# Reading a nanobody interface with a DUF7352 protein

The target is a DUF7352 domain-containing protein from Alcanivoracaceae. Its site combines strands rich in histidine, lysine and arginine with a loop carrying adjacent leucines.

Target sequence: MKTIHKHRLQTGSEVQKLKLSAEGVVREVTYSQQERLLYVWVEVPAGSLLESNQVERSFRVFMTGDGIPDHAVFAGTAIDMMRPEAYHIFELTE

Starting nanobody: QVQLVESGGGLVQAGGSLRLSCAASGSTSSFAYIGWYRQAPGKQRELVAAIEGNGVPVYADSVKGRFTISRGNAKNTVYLQMNSLSVEDTAVYYCAAQDPFLGSEDSGDYDVDYWGQGTQVTVSS

Here is the predicted structure of the unmutated complex.
Amino acid sequence: MKTIHKHRLQTGSEVQKLKLSAEGVVREVTYSQQERLLYVWVEVPAGSLLESNQVERSFRVFMTGDGIPDHAVFAGTAIDMMRPEAYHIFELTE
Amino acid sequence: QVQLVESGGGLVQAGGSLRLSCAASGSTSSFAYIGWYRQAPGKQRELVAAIEGNGVPVYADSVKGRFTISRGNAKNTVYLQMNSLSVEDTAVYYCAAQDPFLGSEDSGDYDVDYWGQGTQVTVSS
Repeated sequence: MKTIHKHRLQTGSEVQKLKLSAEGVVREVTYSQQERLLYVWVEVPAGSLLESNQVERSFRVFMTGDGIPDHAVFAGTAIDMMRPEAYHIFELTE
Repeated sequence: QVQLVESGGGLVQAGGSLRLSCAASGSTSSFAYIGWYRQAPGKQRELVAAIEGNGVPVYADSVKGRFTISRGNAKNTVYLQMNSLSVEDTAVYYCAAQDPFLGSEDSGDYDVDYWGQGTQVTVSS
């Protein structure tokens, strides 16, 4: 059994760490105009709310044209239509 | 805005039972999950039990078989039936929920969007 959980990222360029399932797959990213932050929508196995089933995974937000490390894995792009801005979210693997 | 209001905490002897209630106010169609976290003195807050949006319950190993989470017939009410309580269950219990779409600026920690005020459960030996 699977479900979708929502996690937050800030729009800044720093490395950000989320506790989520090692088997979790980012399916979508969105921008919240109200909170001025990003959501990642992660498909996860049942039981992924238990901290014992979570690992720390690292993400960075890049702007269009930024240099991105070759090993980073694309997670998604979110658009703020109001500023406008495009946010490209990558997962940093070791 | 959604508010979570907890009740049912108190002092109970070891081996006893308590039932916690959480009533959600402020209309939302559903939560991605709703449930209970607890924090004992000197420890980090931990998940106790939750119901995910499709009604599947999740339990911490330490409470399986003793605690039961359920929804009430009333919209957005959840209960935690706590049986066979021990002194290790002493903690502040918080109702918590994730909005399926948006949160608020005050949502805070752990990707939880809404937190209750907490209710104290004390188990005496």

Numbering is sequential along each chain and follows no antibody scheme. All structures and effects are computed rather than measured, with each effect judged by comparing predicted interfaces. Every design mutates the best nanobody so far, called the reference, and is compared with it.

## CDR2 and the front of CDR3

Q: Nanobody Glu52 hydrogen-bonds to target His5 and rests against Leu49, Gln98 bonds to the backbone of target Lys6, and Pro100 grazes target Trp41. What follows from mutating glutamate 52 to arginine, glutamine 98 to methionine and proline 100 to isoleucine?

A: Predicted affinity decreases sharply, and the nanobody cannot be placed reliably. Lost hydrogen bonds may contribute, but no mutation is isolated.

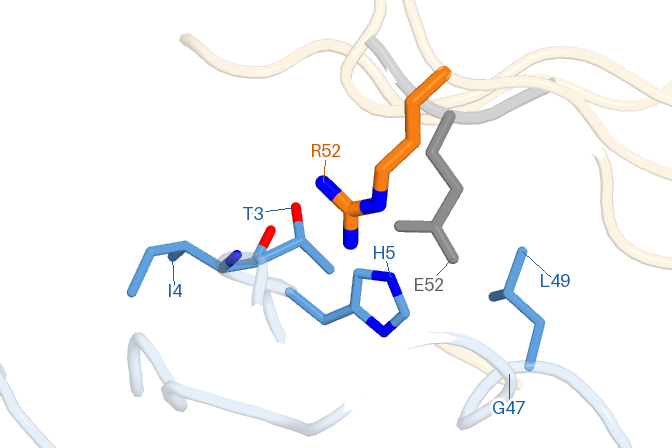
Glutamate 52 to arginine, overlaid on the reference near target His5 and Leu49, with the old side chain gray, the new orange and target residues blue. Dashes in these pictures mark polar contacts in a single prediction; only those that persist from model to model count as bonds in the text.

Q: In CDR2, Val58 sits against target Gly47 and Leu50. How does valine 58 to tryptophan fare?

A: It brings a large predicted loss. No dependable pose emerges, perhaps because the indole is too bulky beside this target loop.

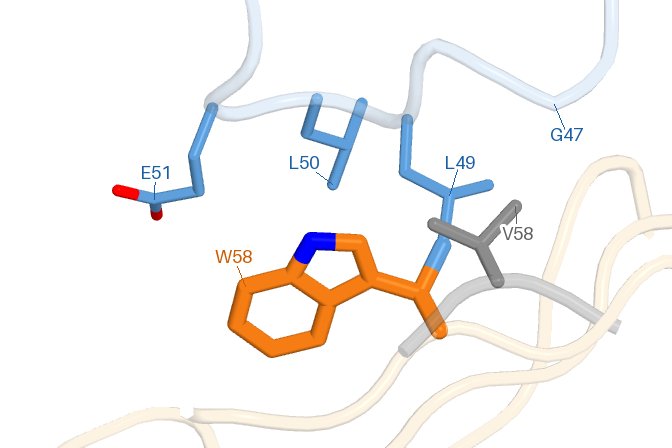
Valine 58 to tryptophan beside target Gly47, Leu49 and Leu50.

Q: Glu52 bonds to target His5, Leu102 brushes target Lys6, Gln34 and Tyr39, and the Ser104 backbone bonds to target Glu35. What about glutamate 52 to threonine, leucine 102 to tryptophan and serine 104 to tryptophan?

A: This design is a far poorer predicted binder. Its placement is uncertain, and either the added bulk or the missing glutamate could be responsible.

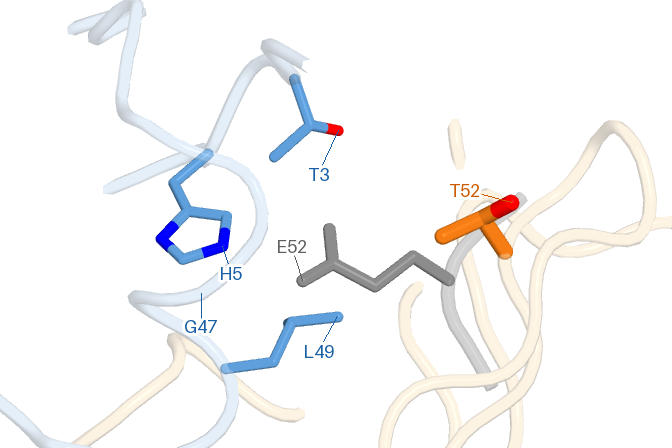
Glutamate 52 to threonine near target His5 and Leu49.

Q: Phe101 lightly contacts target Lys6 and Trp41, while the Gly103 backbone bonds to target Tyr39. What do phenylalanine 101 to tyrosine and glycine 103 to serine do?

A: They are expected to reduce affinity. Tyr101 remains peripheral, and Ser103 bonds to target Arg8 instead of Tyr39, so glycine's flexibility may matter here.

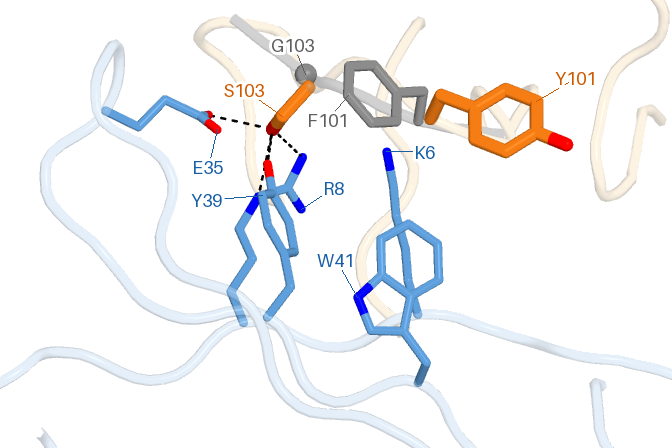
Glycine 103 to serine and phenylalanine 101 to tyrosine near target Arg8, Tyr39 and Trp41.

Q: What happens with phenylalanine 101 to valine alone, replacing the ring that skims target Lys6 and Trp41?

A: Predicted affinity is essentially unchanged, and the reference stays. Valine skims the same target residues plus Tyr39, suggesting that the ring contributes little.

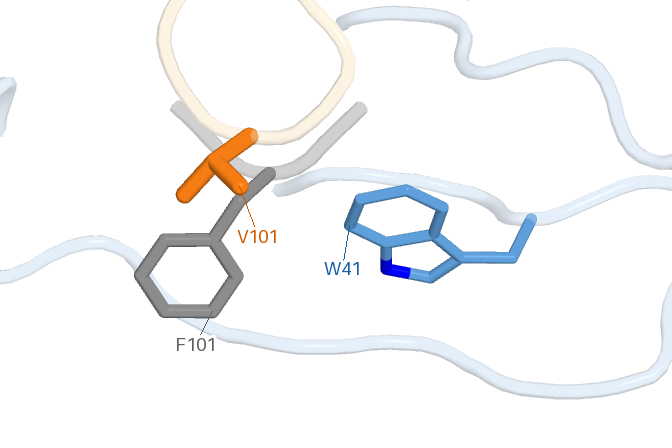
Phenylalanine 101 to valine beside target Trp41.

## CDR3 along the basic strand

Q: Asp113 forms salt bridges with target Lys6 and Arg8. What is the effect of aspartate 113 to tryptophan?

A: The predicted loss is large, with no trustworthy pose. A bulky neutral ring cannot pair with these positive charges as a carboxylate does, which probably removes an anchor.

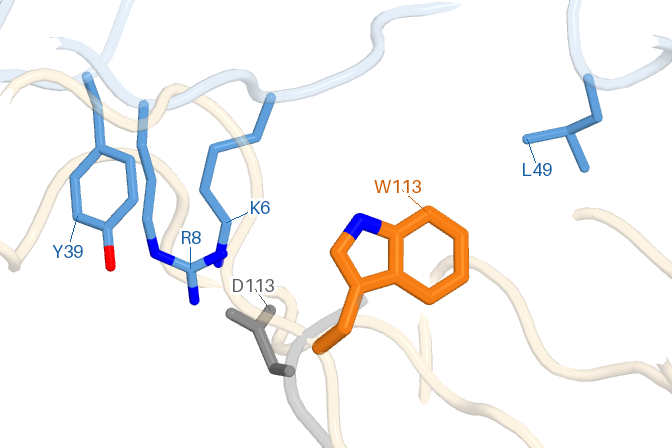
Aspartate 113 to tryptophan, overlaid on the reference near target Lys6 and Arg8.

Q: Asp111 lies against target His7 and hydrogen-bonds to it. How does aspartate 111 to serine compare?

A: It is expected to enhance affinity, and this design becomes the reference. Serine only grazes target Lys6 and His7, so direct contacts do not explain the gain. A smaller side chain may let the loop settle better.

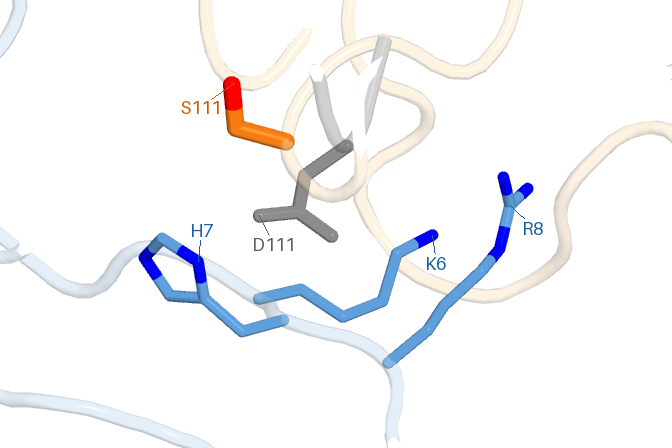
Aspartate 111 to serine beside target Lys6, His7 and Arg8.

Q: In this reference, the Leu102 backbone bonds to target Lys6. What does leucine 102 to phenylalanine do?

A: Predicted affinity increases, and Phe102 is carried forward. The same backbone bond persists, leaving no evident reason for the gain.

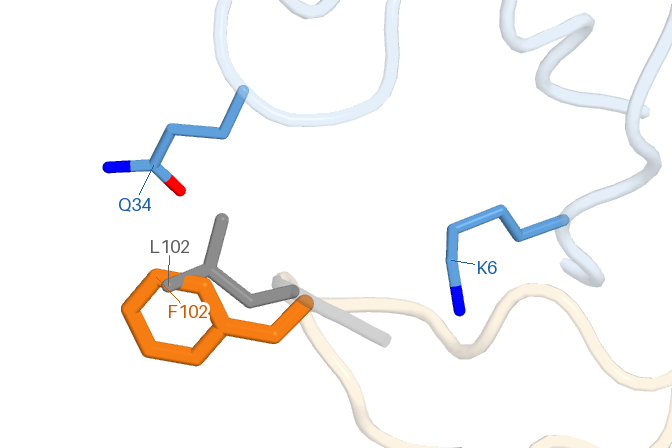
Leucine 102 to phenylalanine near target Lys6 and Gln34.

Q: Tyr110 brushes target Lys6 and Arg8, the salt-bridge partners of Asp113. What comes of tyrosine 110 to leucine with aspartate 113 to tyrosine?

A: The pair is expected to reduce affinity greatly. The complex cannot be modelled with confidence, and the missing negative charge is again a plausible cause.

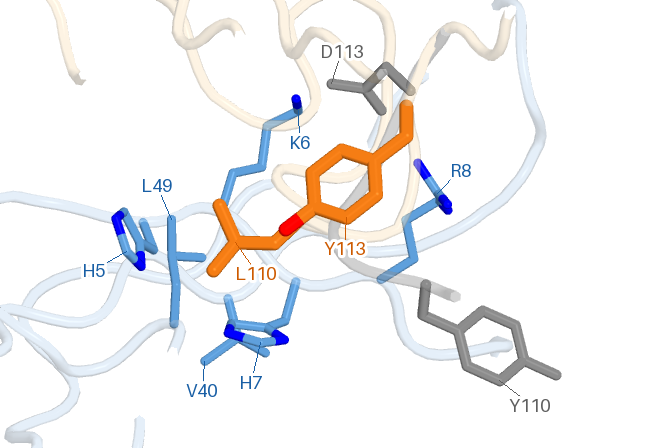
Tyrosine 110 to leucine and aspartate 113 to tyrosine, overlaid on the reference near target Lys6 and Arg8.

Q: Ser111 makes glancing contact with target Lys6, His7 and Arg8. What about serine 111 to valine?

A: Predicted affinity decreases steeply. Valine presses against target His7, while nanobody Tyr33 loses its packing with target His5. The branched side chain may shift the nanobody out of position.

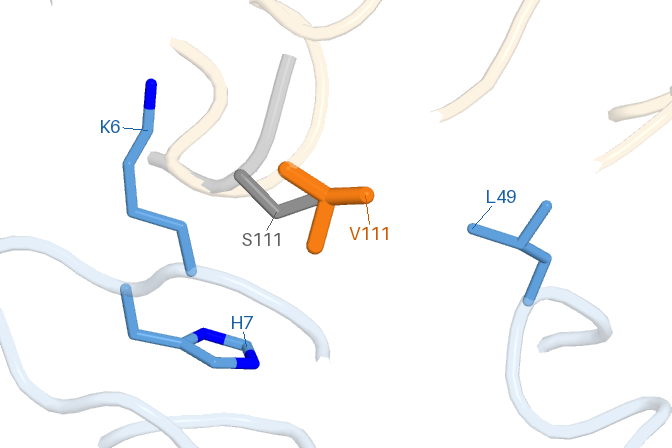
Serine 111 to valine near target Lys6, His7 and Leu49.

Q: Thr28 in CDR1 has no lasting target contact, while the Ser104 and Asp109 backbones bond to target Arg8. How do threonine 28 to isoleucine, serine 104 to asparagine and aspartate 109 to serine fare?

A: They give a poorer predicted binder. Ile28 remains unengaged and Ser109 keeps its bond, but Asn104 loses the bond to target Arg8, possibly explaining the decline.

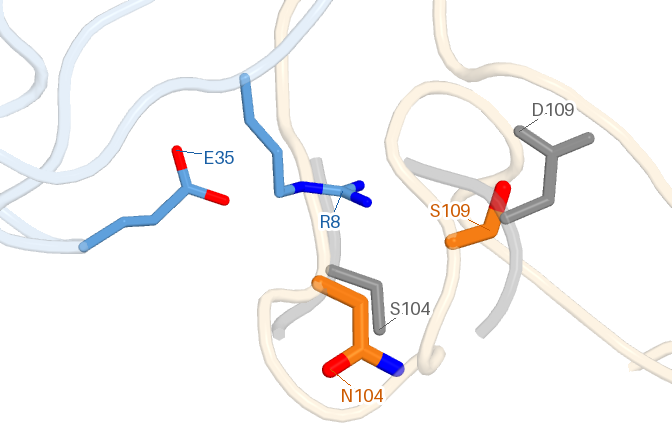
Serine 104 to asparagine and aspartate 109 to serine near target Arg8 and Glu35.

Q: With Ser111 and Phe102 in place, Asp113 still pairs with target Lys6 and Arg8. What does aspartate 113 to tryptophan do here?

A: It again causes a large predicted loss and leaves the pose unresolved. The altered loop apparently still depends on those salt bridges.

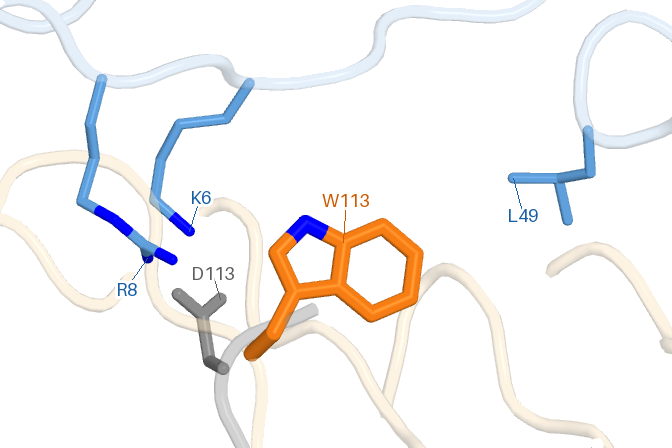
Aspartate 113 to tryptophan, overlaid on the reference near target Lys6, Arg8 and Leu49.

Q: The Phe102 and Ser104 backbones bond to target Lys6 and Arg8 respectively, and Glu105 has no steady partner. What follows from phenylalanine 102 to glycine, serine 104 to asparagine and glutamate 105 to phenylalanine?

A: Predicted affinity decreases. Gly102 keeps its bond, and Phe105 meets target Arg8 and Leu37 while its backbone bonds to Glu35. However, nanobody positions 104 and 112 lose backbone bonds to target Arg8, as does Gly103 to target Tyr39, which may outweigh the added packing.

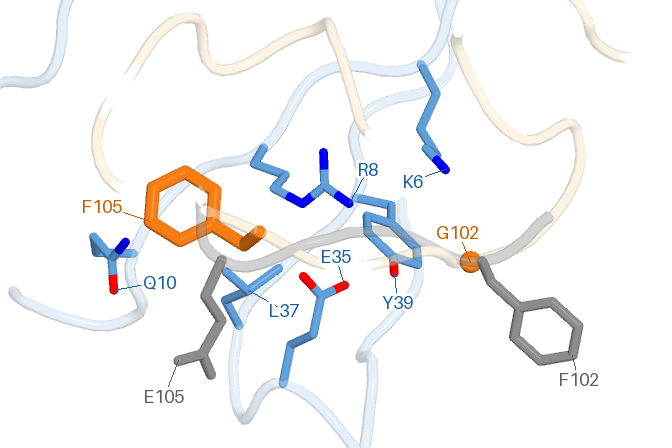
Phenylalanine 102 to glycine and glutamate 105 to phenylalanine near target Lys6, Arg8, Glu35 and Leu37.

Q: Glu52 now only skims target His5 and nearby residues, Ser111 brushes target Lys6 through Arg8, and Asp113 holds its salt bridges. What about glutamate 52 to serine, serine 111 to tryptophan and aspartate 113 to tryptophan?

A: The result is a much poorer predicted binder with no reliable placement. Trp113 alone does similar damage, so little can be inferred about the other mutations.

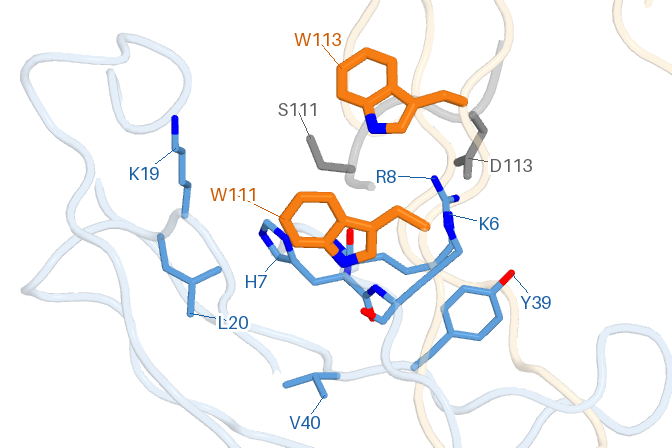
Serine 111 to tryptophan and aspartate 113 to tryptophan, overlaid on the reference near target Lys6, His7 and Arg8.

## Around the target's histidines and leucines

Q: The Phe102 backbone bonds to target Lys6, and Tyr110 grazes target Lys6 and Arg8. What do phenylalanine 102 to glycine and tyrosine 110 to aspartate produce?

A: They yield a predicted gain, and both enter the reference. Gly102 retains its bond. Asp110 hydrogen-bonds to target His7, pairs backbone to backbone with Arg8 and rests on Leu18. A short polar residue seems to fit this strand better, though its effect is not isolated.

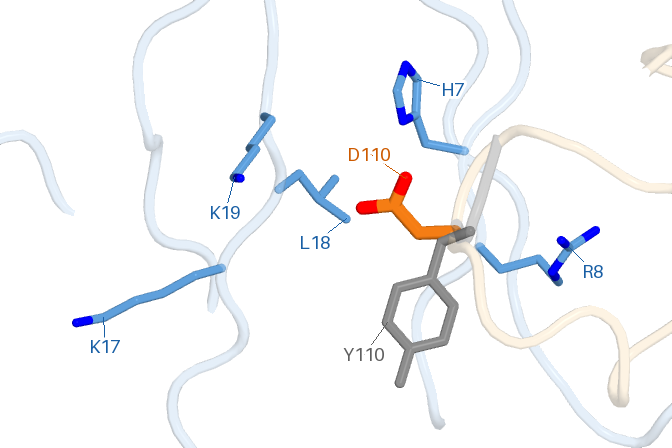
Tyrosine 110 to aspartate beside target His7, Arg8 and Leu18.

Q: Gln98 lies along target Lys6 and bonds to its backbone, while Asp110 engages target His7, Arg8 and Leu18. How do glutamine 98 to asparagine and aspartate 110 to asparagine compare?

A: Predicted affinity decreases greatly. The shorter Asn98 keeps its bond but loses its packing. Asn110 trades target His7 for the Lys17 backbone. Either change could matter, and new packing by Glu52 on target Ala46 and Pro100 on target Trp41 evidently fails to compensate.

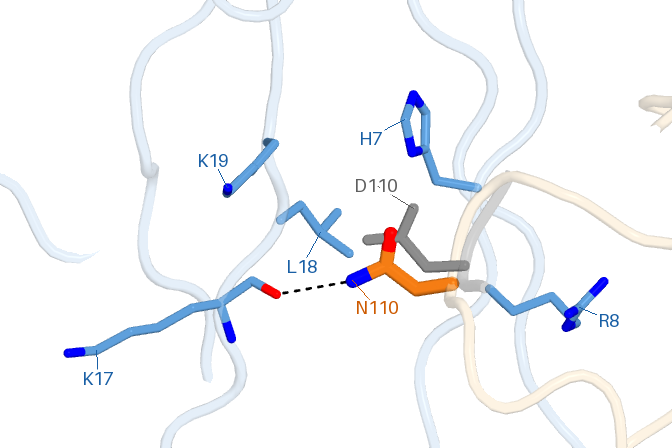
Aspartate 110 to asparagine near target His7, Arg8, Lys17 and Leu18.

Q: Tyr33 in CDR1 nestles against target His5 and Leu49, and Ser111 skims target Lys6 through Arg8. What happens with tyrosine 33 to methionine and serine 111 to asparagine?

A: A large predicted loss follows. Met33 scarcely reaches target Leu49, which Asn111 now contacts. Bonds from Gly102 to target Lys6, and from Ser107 and Asp109 to target Arg8, disappear, suggesting that CDR3 is displaced.

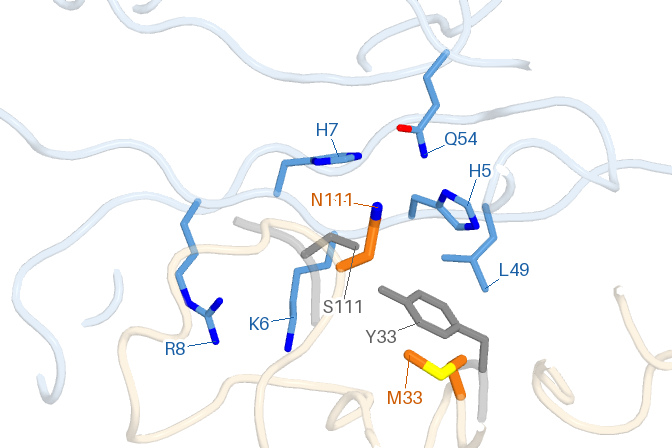
Serine 111 to asparagine and tyrosine 33 to methionine near target His5, His7 and Leu49.

Q: Gly53 has no stable target contact, Glu105 brushes target Glu35, and Asp110 meets target His7, Arg8 and Leu18. What comes of glycine 53 to alanine, glutamate 105 to alanine and aspartate 110 to asparagine?

A: This better predicted binder becomes the reference. Ala53 stays unengaged, while Ala105 gains packing and a backbone bond with target Glu35, plausibly because charge repulsion is relieved. Asn110 keeps the aspartate's contacts and adds packing against target Arg8. Elsewhere, Val58 reaches target Leu49 and Ser107 loses its bond to target Arg8. Since Asn110 is tolerated here, suspicion for the earlier loss falls on Asn98.

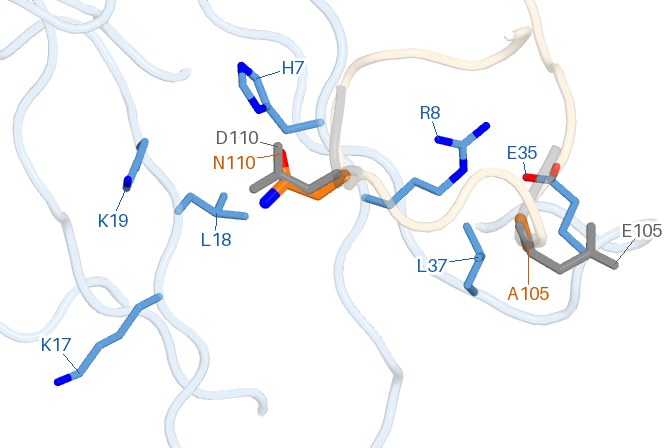
Aspartate 110 to asparagine and glutamate 105 to alanine near target His7, Arg8, Leu18 and Glu35.

Q: Glu52 hydrogen-bonds to target His5 in this reference. What does glutamate 52 to threonine do alone?

A: It is expected to reduce affinity. Thr52 has no steady contact, and Val58 loses its packing with target Leu49. Threonine is probably too short to reach the histidine.

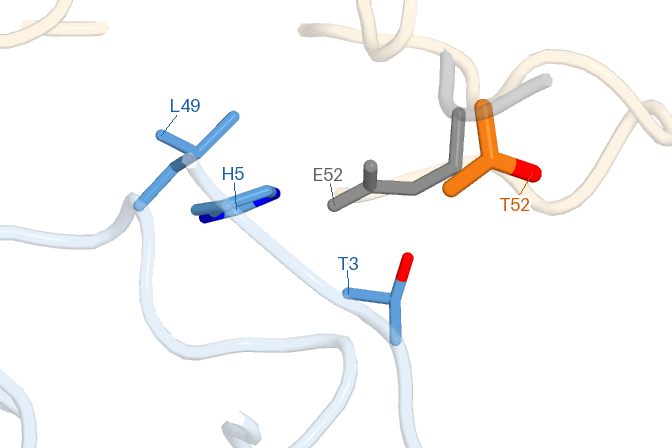
Glutamate 52 to threonine near target Thr3, His5 and Leu49.

## The whole interface

The best design is a far better predicted binder than the start, with a confidently modelled interface. It carries glycine 53 to alanine, leucine 102 to glycine, glutamate 105 to alanine, tyrosine 110 to asparagine and aspartate 111 to serine.

Final nanobody: QVQLVESGGGLVQAGGSLRLSCAASGSTSSFAYIGWYRQAPGKQRELVAAIEANGVPVYADSVKGRFTISRGNAKNTVYLQMNSLSVEDTAVYYCAAQDPFGGSADSGDNSVDYWGQGTQVTVSS

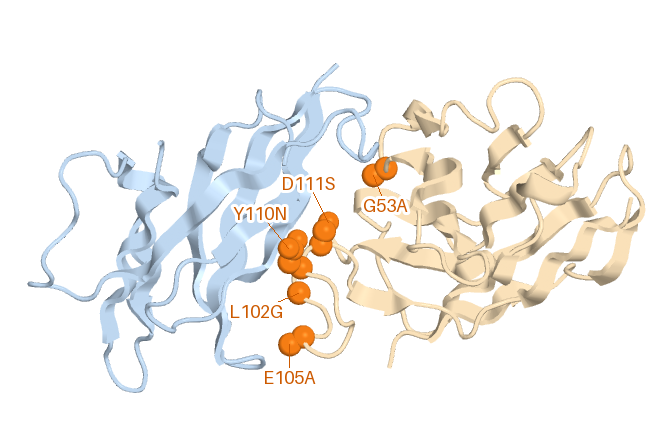
The final complex, with the target pale blue, the nanobody pale orange and side chains that differ from the start as orange spheres.

The predictions favor a CDR3 that lays backbone hydrogen bonds along target Lys6 and Arg8, anchored by acidic Asp113 and the long amide of Gln98. They favor small serine at 111 and, on evidence from combined mutations, a short polar residue at 110 and a small neutral one at 105. Positions 101 and 102 accept side chains of differing size.

Outside CDR3, the favored nanobody keeps aromatic Tyr33 and long, polar Glu52 at target His5, aliphatic Leu47 and Val58 against target Leu49 and Leu50, and Val56 against target Met1. The predictions argue against aromatic residues at 113, tryptophan at 58, valine at 111, shorter side chains at 52 and probably 98, and packing gained at the expense of the loop's backbone bonds.